Antibody Fv variants against rat kininogen-1

The target is a cystatin kininogen-type domain of kininogen-1 from Rattus norvegicus.

Target sequence: CNDESLFQAVDTALKKYNAGLKSGNQFVLYQVTEGTKKDGSKTFYSFKYQIKEGNCSVQSGFAWQDCDFKDAEEAATGECTATLEKRRNNKFSIATQICNITPGK

Starting template, with each chain numbered sequentially: VH: EVQLVESGGGLVQPGGSLRLSCAASGFNTRYQDGNWVRQAPGKGLEWVGQIKVRGRKSTTHYAESVKGRFTISRDDSKNSLYLQMNSLKTEDTAVYYCAREHTVLLEIFYWGQGTTVTVSS VL: DIVMTQTPLSLSVTPGQPASISCKSSQSIVNSFGKSQLNWVLQKPGQSPQRLIYEVSKRDSGVPDRFSGSGSGTDFTLKISRVEAEDVGVYYCMQNYKGYTFGQGTKLEIK

Co-folded model of the target and the binder:
């Protein structure tokens, strides 16, 4: 599952995750490790993705795409699993999302 | 159908310059890192350099053998990656390949067909 | 610089027999998520290189399952369970952790 919709689903998931953070830095997408599409009466994308702490405050107003990674040893890392439903115009709603964060040193 | 096509190779004298292009079709290059890899006649593969994409900016990295002489750039409006080669030496003679990998989707990785650069008097 | 060392540099194999290629990196190529950034690339005669395996053991689309990769730390192996005539060419291990670095290549020939 390599289409642009998968990437847009991952972008949506990460933006929602970052929007839920109360303080600290935004997380930046590092890698999508698994992705599947399930077509039926509704279309779902299920995926696993890896994130690393960026260098932009969650209050900065920047999208994660515009942030660099924090220095490798200090950056927190995360592994996330999500399922999103595809809506019209390549918009998505989140069915599930779980991220497990490992603090930096 | 995804394709990478290199062009711009040819015969050039030592000290000369060439600009190689790598045109992509069939995919969005915004999220693609670019690499140049060369192969001298009868030899193995040698990495030349890369352009990595991060957000709105990119960074470049080069093998020591070409640093200061070669520059990698990209033009997203043309889906193209470039290698500007200056101060060419005979040891730069090789087939030059571009390789493109998606920044976050590891399954997406493509090689071009190569373009030949010959540097000789 | 990360140096990649392959052994053997040449193999001559009877069709249907297994083949094994070893690759060692001079330093860690493990990313922040514990994944070794090790790839296997095949260049068939007269062709461009093609990637076979990424992240040690993950096969690219269309790569037959007779190709398998394994390894950890700095030691990695590509195995071909039953060599076929179409497998001839030069096999390179390649790290993509910091730029690319290729091994010297292993030429596979059919007896």
């Amino acid at each position: 599952c390599n289409d642009e919709s998968l990437f847009q689903a991952v972008d949506t998931a990460l933006k929602k995750y970052n929007a839920g953070l109360k303080s600290g830095n935004q997380f930046v997408l590092y890698q999508v490790t698994e992705g599947t599409k399930k077509d039926g009466s509704k279309t779902f994308y299920s995926f696993k993705y890896q994130i690393k702490e960026g260098n932009c405050s969650v209050q900065s107003g920047f999208a994660w795409q515009d942030c660099d990674f924090k220095d490798a040893e200090e950056a927190a890392t995360g592994e996330c699993t999500a399922t999103l439903e595809k809506r019209r115009n390549n918009k998505f709603s989140i069915a599930t999302q779980i991220c497990n964060i490992t603090p930096g040193k | 159908e995804v394709q990478l096509v290199e062009s711009g190779g040819g015969l050039v004298q030592p000290g000369g310059s060439l600009r190689l292009s790598c045109a992509a079709s069939g995919f969005n290059t915004r999220y693609q890192d670019g690499n140049w890899v060369r192969q001298a006649p009868g030899k193995g593969l040698e990495w030349v350099g890369q352009i990595k994409v991060r957000g709105r900016k990119s960074t470049t990295h080069y093998a020591e053998s070409v640093k200061g002489r070669f520059t990698i750039s990209r033009d997203d409006s043309k889906n193209s990656l470039y290698l500007q080669m200056n101060s060419l030496k005979t040891e730069d003679t090789a087939v030059y390949y571009c390789a493109r990998e998606h920044t976050v989707l590891l399954e997406i990785f493509y090689w071009g067909q190569g373009t030949t650069v010959t540097v000789s008097s | 610089d990360i140096v990649m060392t392959q052994t053997p540099l040449s193999l001559s194999v009877t069709p249907g027999q297994p083949a094994s290629i070893s690759c060692k990196s001079s330093q860690s190529i493990v990313n922040s998520f514990g994944k070794s950034q090790l790839n296997w690339v095949l260049q068939k005669p007269g062709q461009s290189p093609q990637r076979l395996i990424y992240e040690v053991s993950k096969r690219d689309s269309g790569v037959p399952d007779r190709f398998s990769g394994s390894g950890s730390g700095t030691d990695f192996t590509l195995k071909i369970s039953r060599v076929e005539a179409e497998d001839v060419g030069v096999y390179y291990c390649m790290q993509n952790y910091k730029g690319y670095t290729f091994g010297q290549g292993t030429k596979l020939e059919i007896k």

All structures and outcomes here are computed predictions, untested by experiment.

Q: Where does heavy-chain L106Q + light-chain F33L stand relative to the template in predicted binding?

A: Far behind. In the template, heavy-chain L106 in CDR-H3 rests against target Q31, and light-chain F33 in CDR-L1 lies across target strand residues Y30, Q50, K52, T77 and E79. The variant cannot be placed reliably on the target. Losing the broad aromatic ring is a plausible cause, but neither mutation is tested alone.

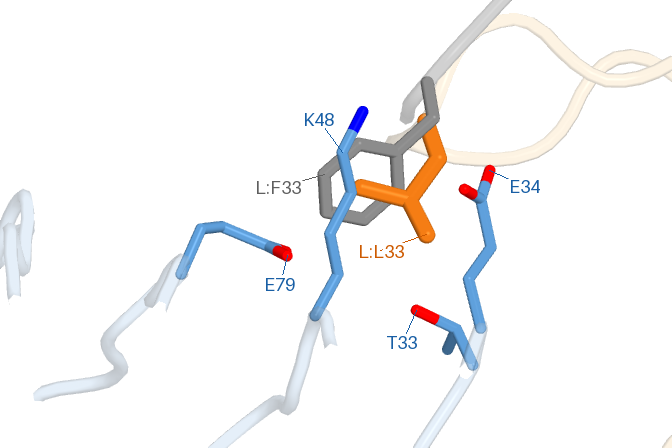
Light-chain F33L near target T33, E34, K48 and E79, with the old binder laid onto the new pose, the old side chain gray, the new one orange and target residues blue. Here and below, any dashes link polar atoms that lie close in one sampled model; a bond that most other predictions lack is treated as absent in the text.

Q: Is heavy-chain L106P + I108K predicted to out-bind the template?

A: Yes, and it becomes the template. In CDR-H3, P106 keeps the contact with target Q31. Where I108 touches target N2, K108 forms a salt bridge with target D3, and nearby heavy-chain V104 adds packing against target V32. Pairing a positive charge with this acidic helix probably helps, though proline may also stiffen the loop.

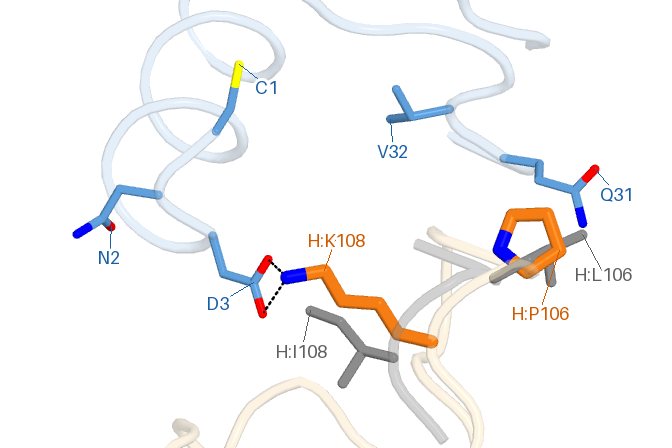
Heavy-chain L106P + I108K with target C1, N2, D3, Q31 and V32.

Q: Rate light-chain F33Y for predicted binding: helps, hurts, or neutral?

A: Hurts. Tyrosine still meets target Y30, Q50 and T77 and adds hydrogen bonds to the backbone of target I51 and G78, but gives up target K52 and E79. Heavy-chain contacts shift too, and R54 loses a salt bridge to target D68. Accommodating the hydroxyl may pull the binder into a poorer overall fit.

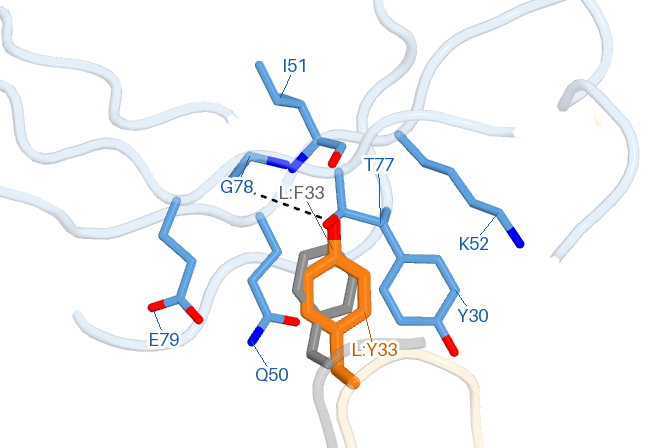
Light-chain F33Y with target Y30, Q50, I51, K52, T77, G78 and E79.

Q: What does heavy-chain N28K + light-chain F33N do to the modelled interaction?

A: It loosens it greatly. In the template, heavy-chain N28 in CDR-H1 hydrogen-bonds to target E4, while light-chain F33 covers the patch around target Y30. The variant has no dependable binding geometry. Small, polar asparagine is probably a poor substitute for the ring, although the lysine may share the blame.

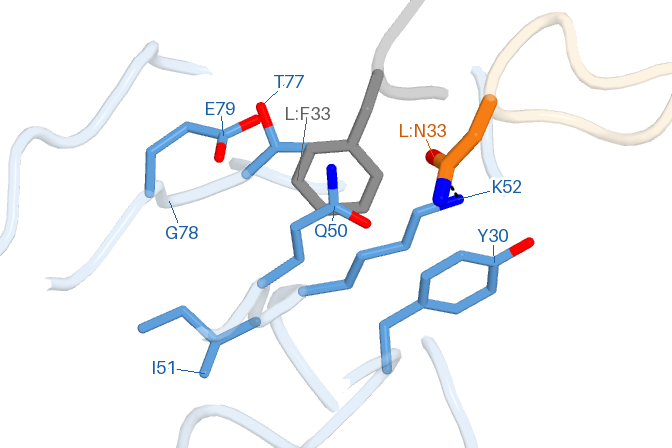
Light-chain F33N with target Y30, Q50, K52, T77 and E79.

Q: Say whether heavy-chain V104I hurts or helps predicted binding.

A: Hurts. This CDR-H3 position keeps its backbone hydrogen bond to target V32 and its contacts with target F7, L29 and Y30, but loses packing against Q31 and V32. Losses elsewhere include the hydrogen bond from light-chain S32 to target K52. Isoleucine's shape may seat the loop less well.

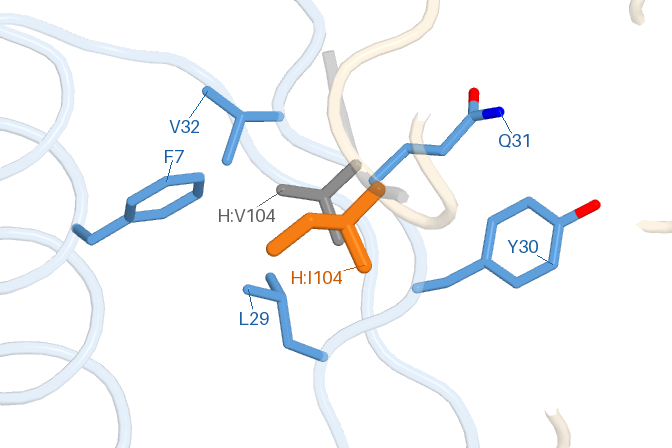
Heavy-chain V104I with target F7, L29, Y30, Q31 and V32.

Q: Where does heavy-chain Y31R stand against the template in predicted binding?

A: Slightly ahead, and it is carried forward. Like tyrosine, arginine at this CDR-H1 position leans on target F7, and it adds a salt bridge to target E4. A long side chain with a charged tip seems to suit these neighbors on the helix. Heavy-chain V104 loses its packing against target V32, which may limit the gain.

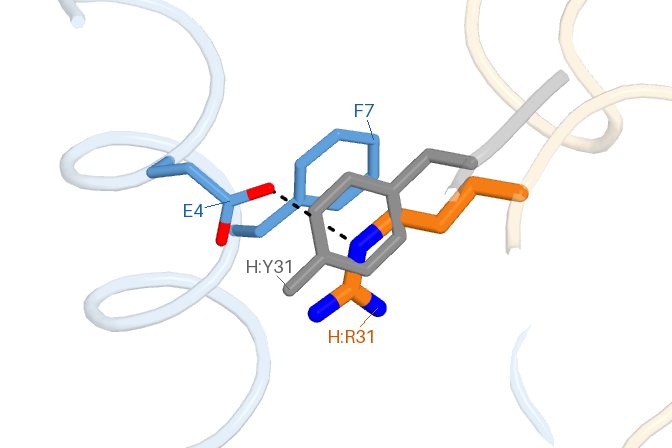
Heavy-chain Y31R with target E4 and F7.

Q: Can heavy-chain R56N + T103S out-bind the template?

A: No, it is predicted to fall far short. In the template, R56 in CDR-H2 forms a salt bridge with target D66, while T103 in CDR-H3 only grazes target Y30. No trustworthy arrangement emerges for the variant. Removing the charge pair could explain this, but so could a change in CDR-H3 shape.

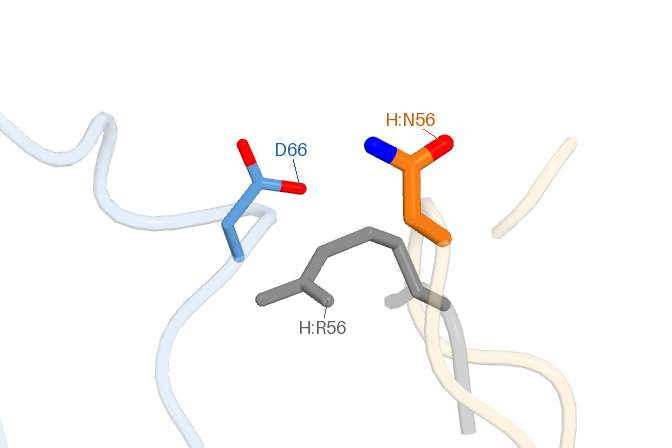
Heavy-chain R56N with target D66.

Q: Rate heavy-chain L105F for predicted binding: helps, hurts, or neutral?

A: Helps greatly, and it joins the template. Leucine at this CDR-H3 position touches target D3 and V32. Phenylalanine keeps both and also reaches target L6 and F7. The larger ring appears to fill a hydrophobic space between the target's helix and strand.

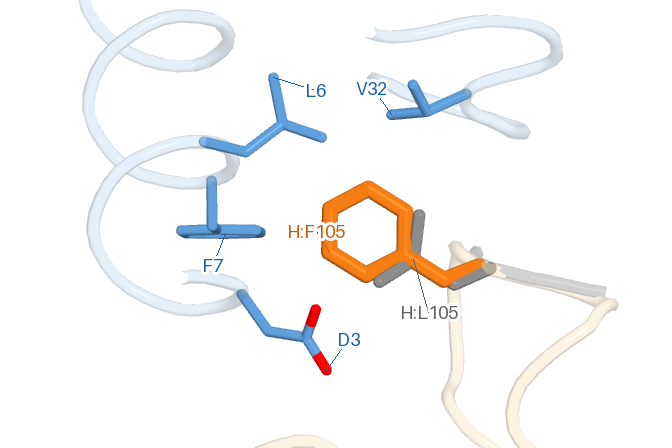
Heavy-chain L105F with target D3, L6, F7 and V32.

Q: Say what light-chain Q37R does to the modelled interaction.

A: Nothing notable, so the template stays. Q37 in CDR-L1 has no lasting contact with the target, and arginine only brushes target Y30 and Q31. Light-chain E55 gains a hydrogen bond to target Q31 while heavy-chain K57 loses its salt bridge to target D68, changes that may offset each other.

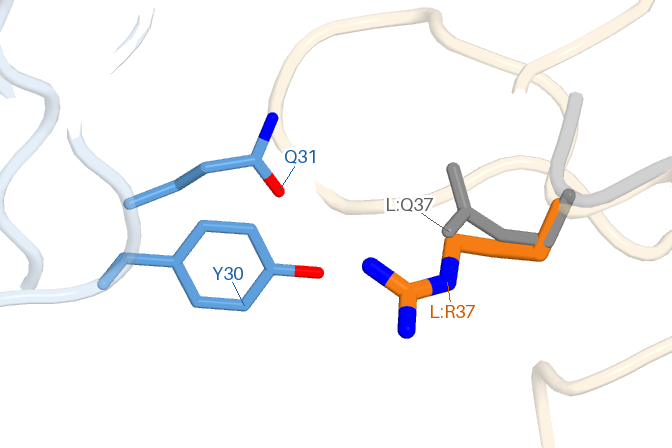
Light-chain Q37R with target Y30 and Q31.

Q: Does heavy-chain F105Y + K108L hurt or help predicted binding?

A: Hurts. Y105 still touches target L6 and V32 and picks up N2 and a hydrogen bond to the F7 backbone, but no longer packs against D3 or F7. L108 touches target N2 and gives up the salt bridge to D3. Either a hydroxyl in a hydrophobic space or the missing charge could be responsible.

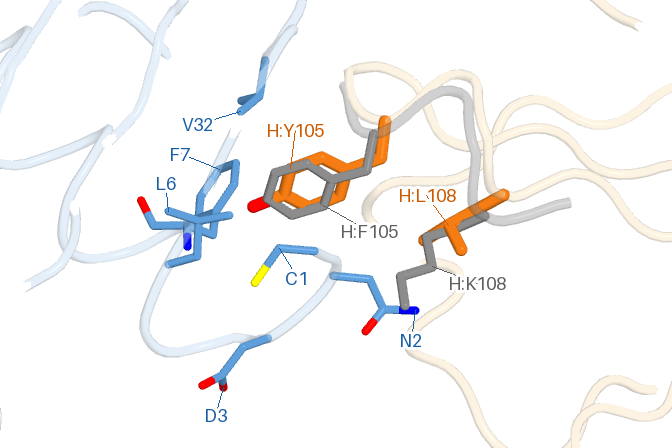
Heavy-chain F105Y + K108L with target C1, N2, D3, L6, F7 and V32.

Q: Where does heavy-chain V104W stand relative to the template in predicted binding?

A: About level, and valine stays. Tryptophan keeps target F7, L29 and the backbone bond to V32. It trades packing against target Q31 and V32 for Y30, W64 and a hydrogen bond to the L29 backbone, while heavy-chain K57 loses its bridge to target D68. Since so large a residue is tolerated, bulk alone is unlikely to explain the isoleucine result.

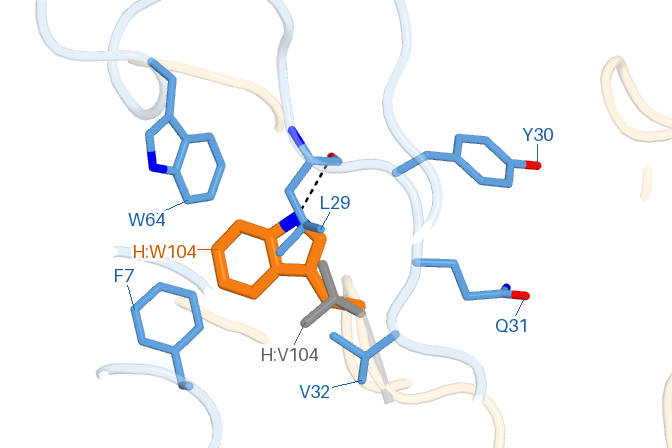
Heavy-chain V104W with target F7, L29, Y30, Q31, V32 and W64.

Q: Can heavy-chain R31N + K108R out-bind the template?

A: No, it is predicted to fall short. N31 loses the salt bridge to target E4 and scarcely reaches target F7, which also loses contact with heavy-chain F105. R108 preserves the bridge to target D3. That points toward position 31 as the cause, though the variant does not isolate it.

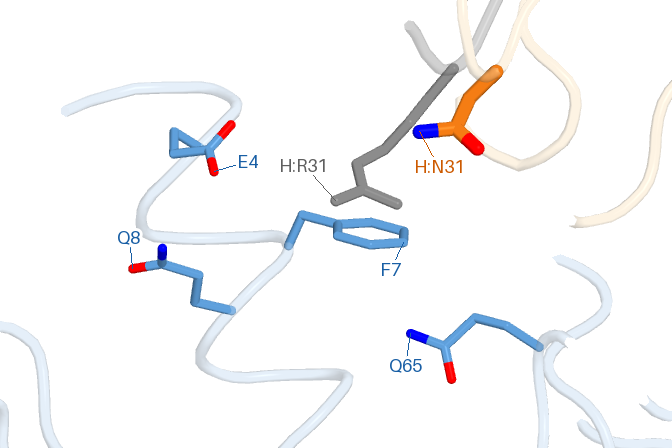
Heavy-chain R31N with target E4, F7, Q8 and Q65.

Q: Rate light-chain N96S for predicted binding: helps, hurts, or neutral?

A: Hurts. Neither residue at this CDR-L3 position touches the target consistently, so direct contacts do not explain the result. Among other shifts, light-chain N31 loses its hydrogen bond to target Y30 and light-chain S32 its packing against target K52, suggesting that N96 may support CDR-L1.

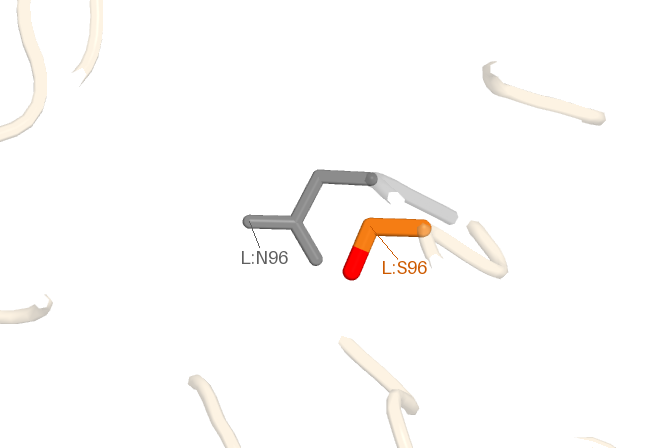
Light-chain N96S, with no target residue near enough to be drawn.

Q: What does heavy-chain N28S + light-chain N31D do to the modelled interaction?

A: It tightens it slightly, and both mutations are kept. Heavy-chain position 28 has no stable target contact before or after. Light-chain D31 in CDR-L1, like asparagine, rests against target Y30 and hydrogen-bonds to it, while light-chain K35 gains hydrogen bonds to target Q31 and Q50. Aspartate may help orient that lysine, but the two mutations' effects cannot be separated.

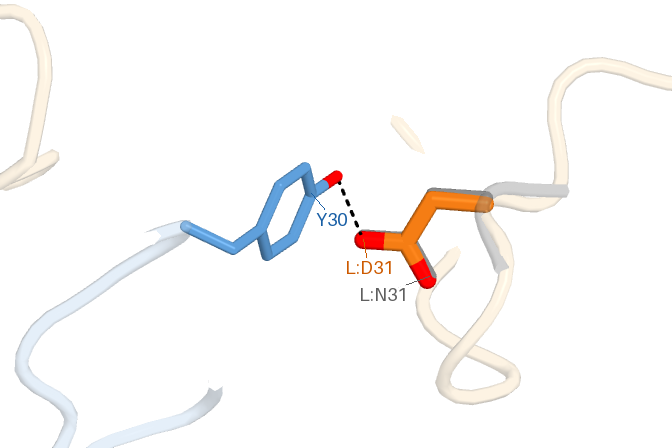
Light-chain N31D with target Y30.

The best design overall carries heavy-chain N28S + Y31R + L105F + L106P + I108K and light-chain N31D, and is predicted to bind far better than the start, with a confidently modelled interface.

Final sequence: VH: EVQLVESGGGLVQPGGSLRLSCAASGFSTRRQDGNWVRQAPGKGLEWVGQIKVRGRKSTTHYAESVKGRFTISRDDSKNSLYLQMNSLKTEDTAVYYCAREHTVFPEKFYWGQGTTVTVSS VL: DIVMTQTPLSLSVTPGQPASISCKSSQSIVDSFGKSQLNWVLQKPGQSPQRLIYEVSKRDSGVPDRFSGSGSGTDFTLKISRVEAEDVGVYYCMQNYKGYTFGQGTKLEIK

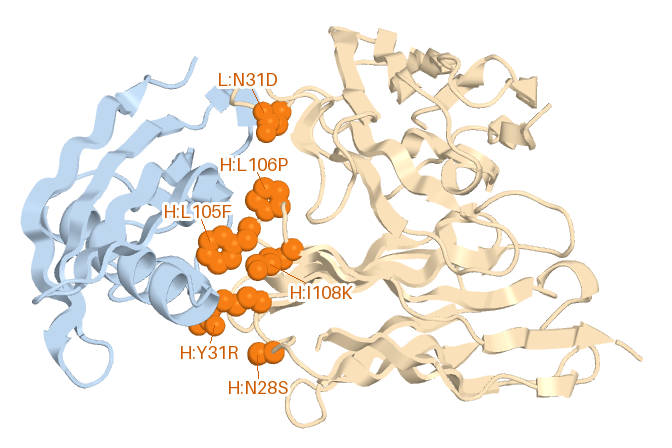
The whole final complex, with the target pale blue, the binder pale orange and side chains that differ from the start as orange spheres.

Against this target, the predictions favor a hydrophobic CDR-H3 center. Heavy-chain F105, the clearest single gain, meets target L6, F7 and V32. Heavy-chain position 104 bonds to the target V32 backbone and accepts valine or tryptophan, with heavy-chain P106 alongside against target Q31. In the light chain, they favor phenylalanine at 33 over the target Y30 patch, flanked by hydrogen-bonding side chains at 31, 32 and 35. They also favor long, positive side chains facing the acidic helix, with heavy-chain R31 at target E4 and heavy-chain K108 at target D3, although the latter contact is no longer a salt bridge in the final model.

The predictions disfavor tyrosine in place of either key phenylalanine, despite its added hydrogen bonds, as well as isoleucine at heavy-chain 104 and serine at light-chain 96. With the caveat that the evidence comes from paired mutations, they also argue against removing the ring at light-chain 33 or the positive charge at heavy-chain 31, 56 or 108.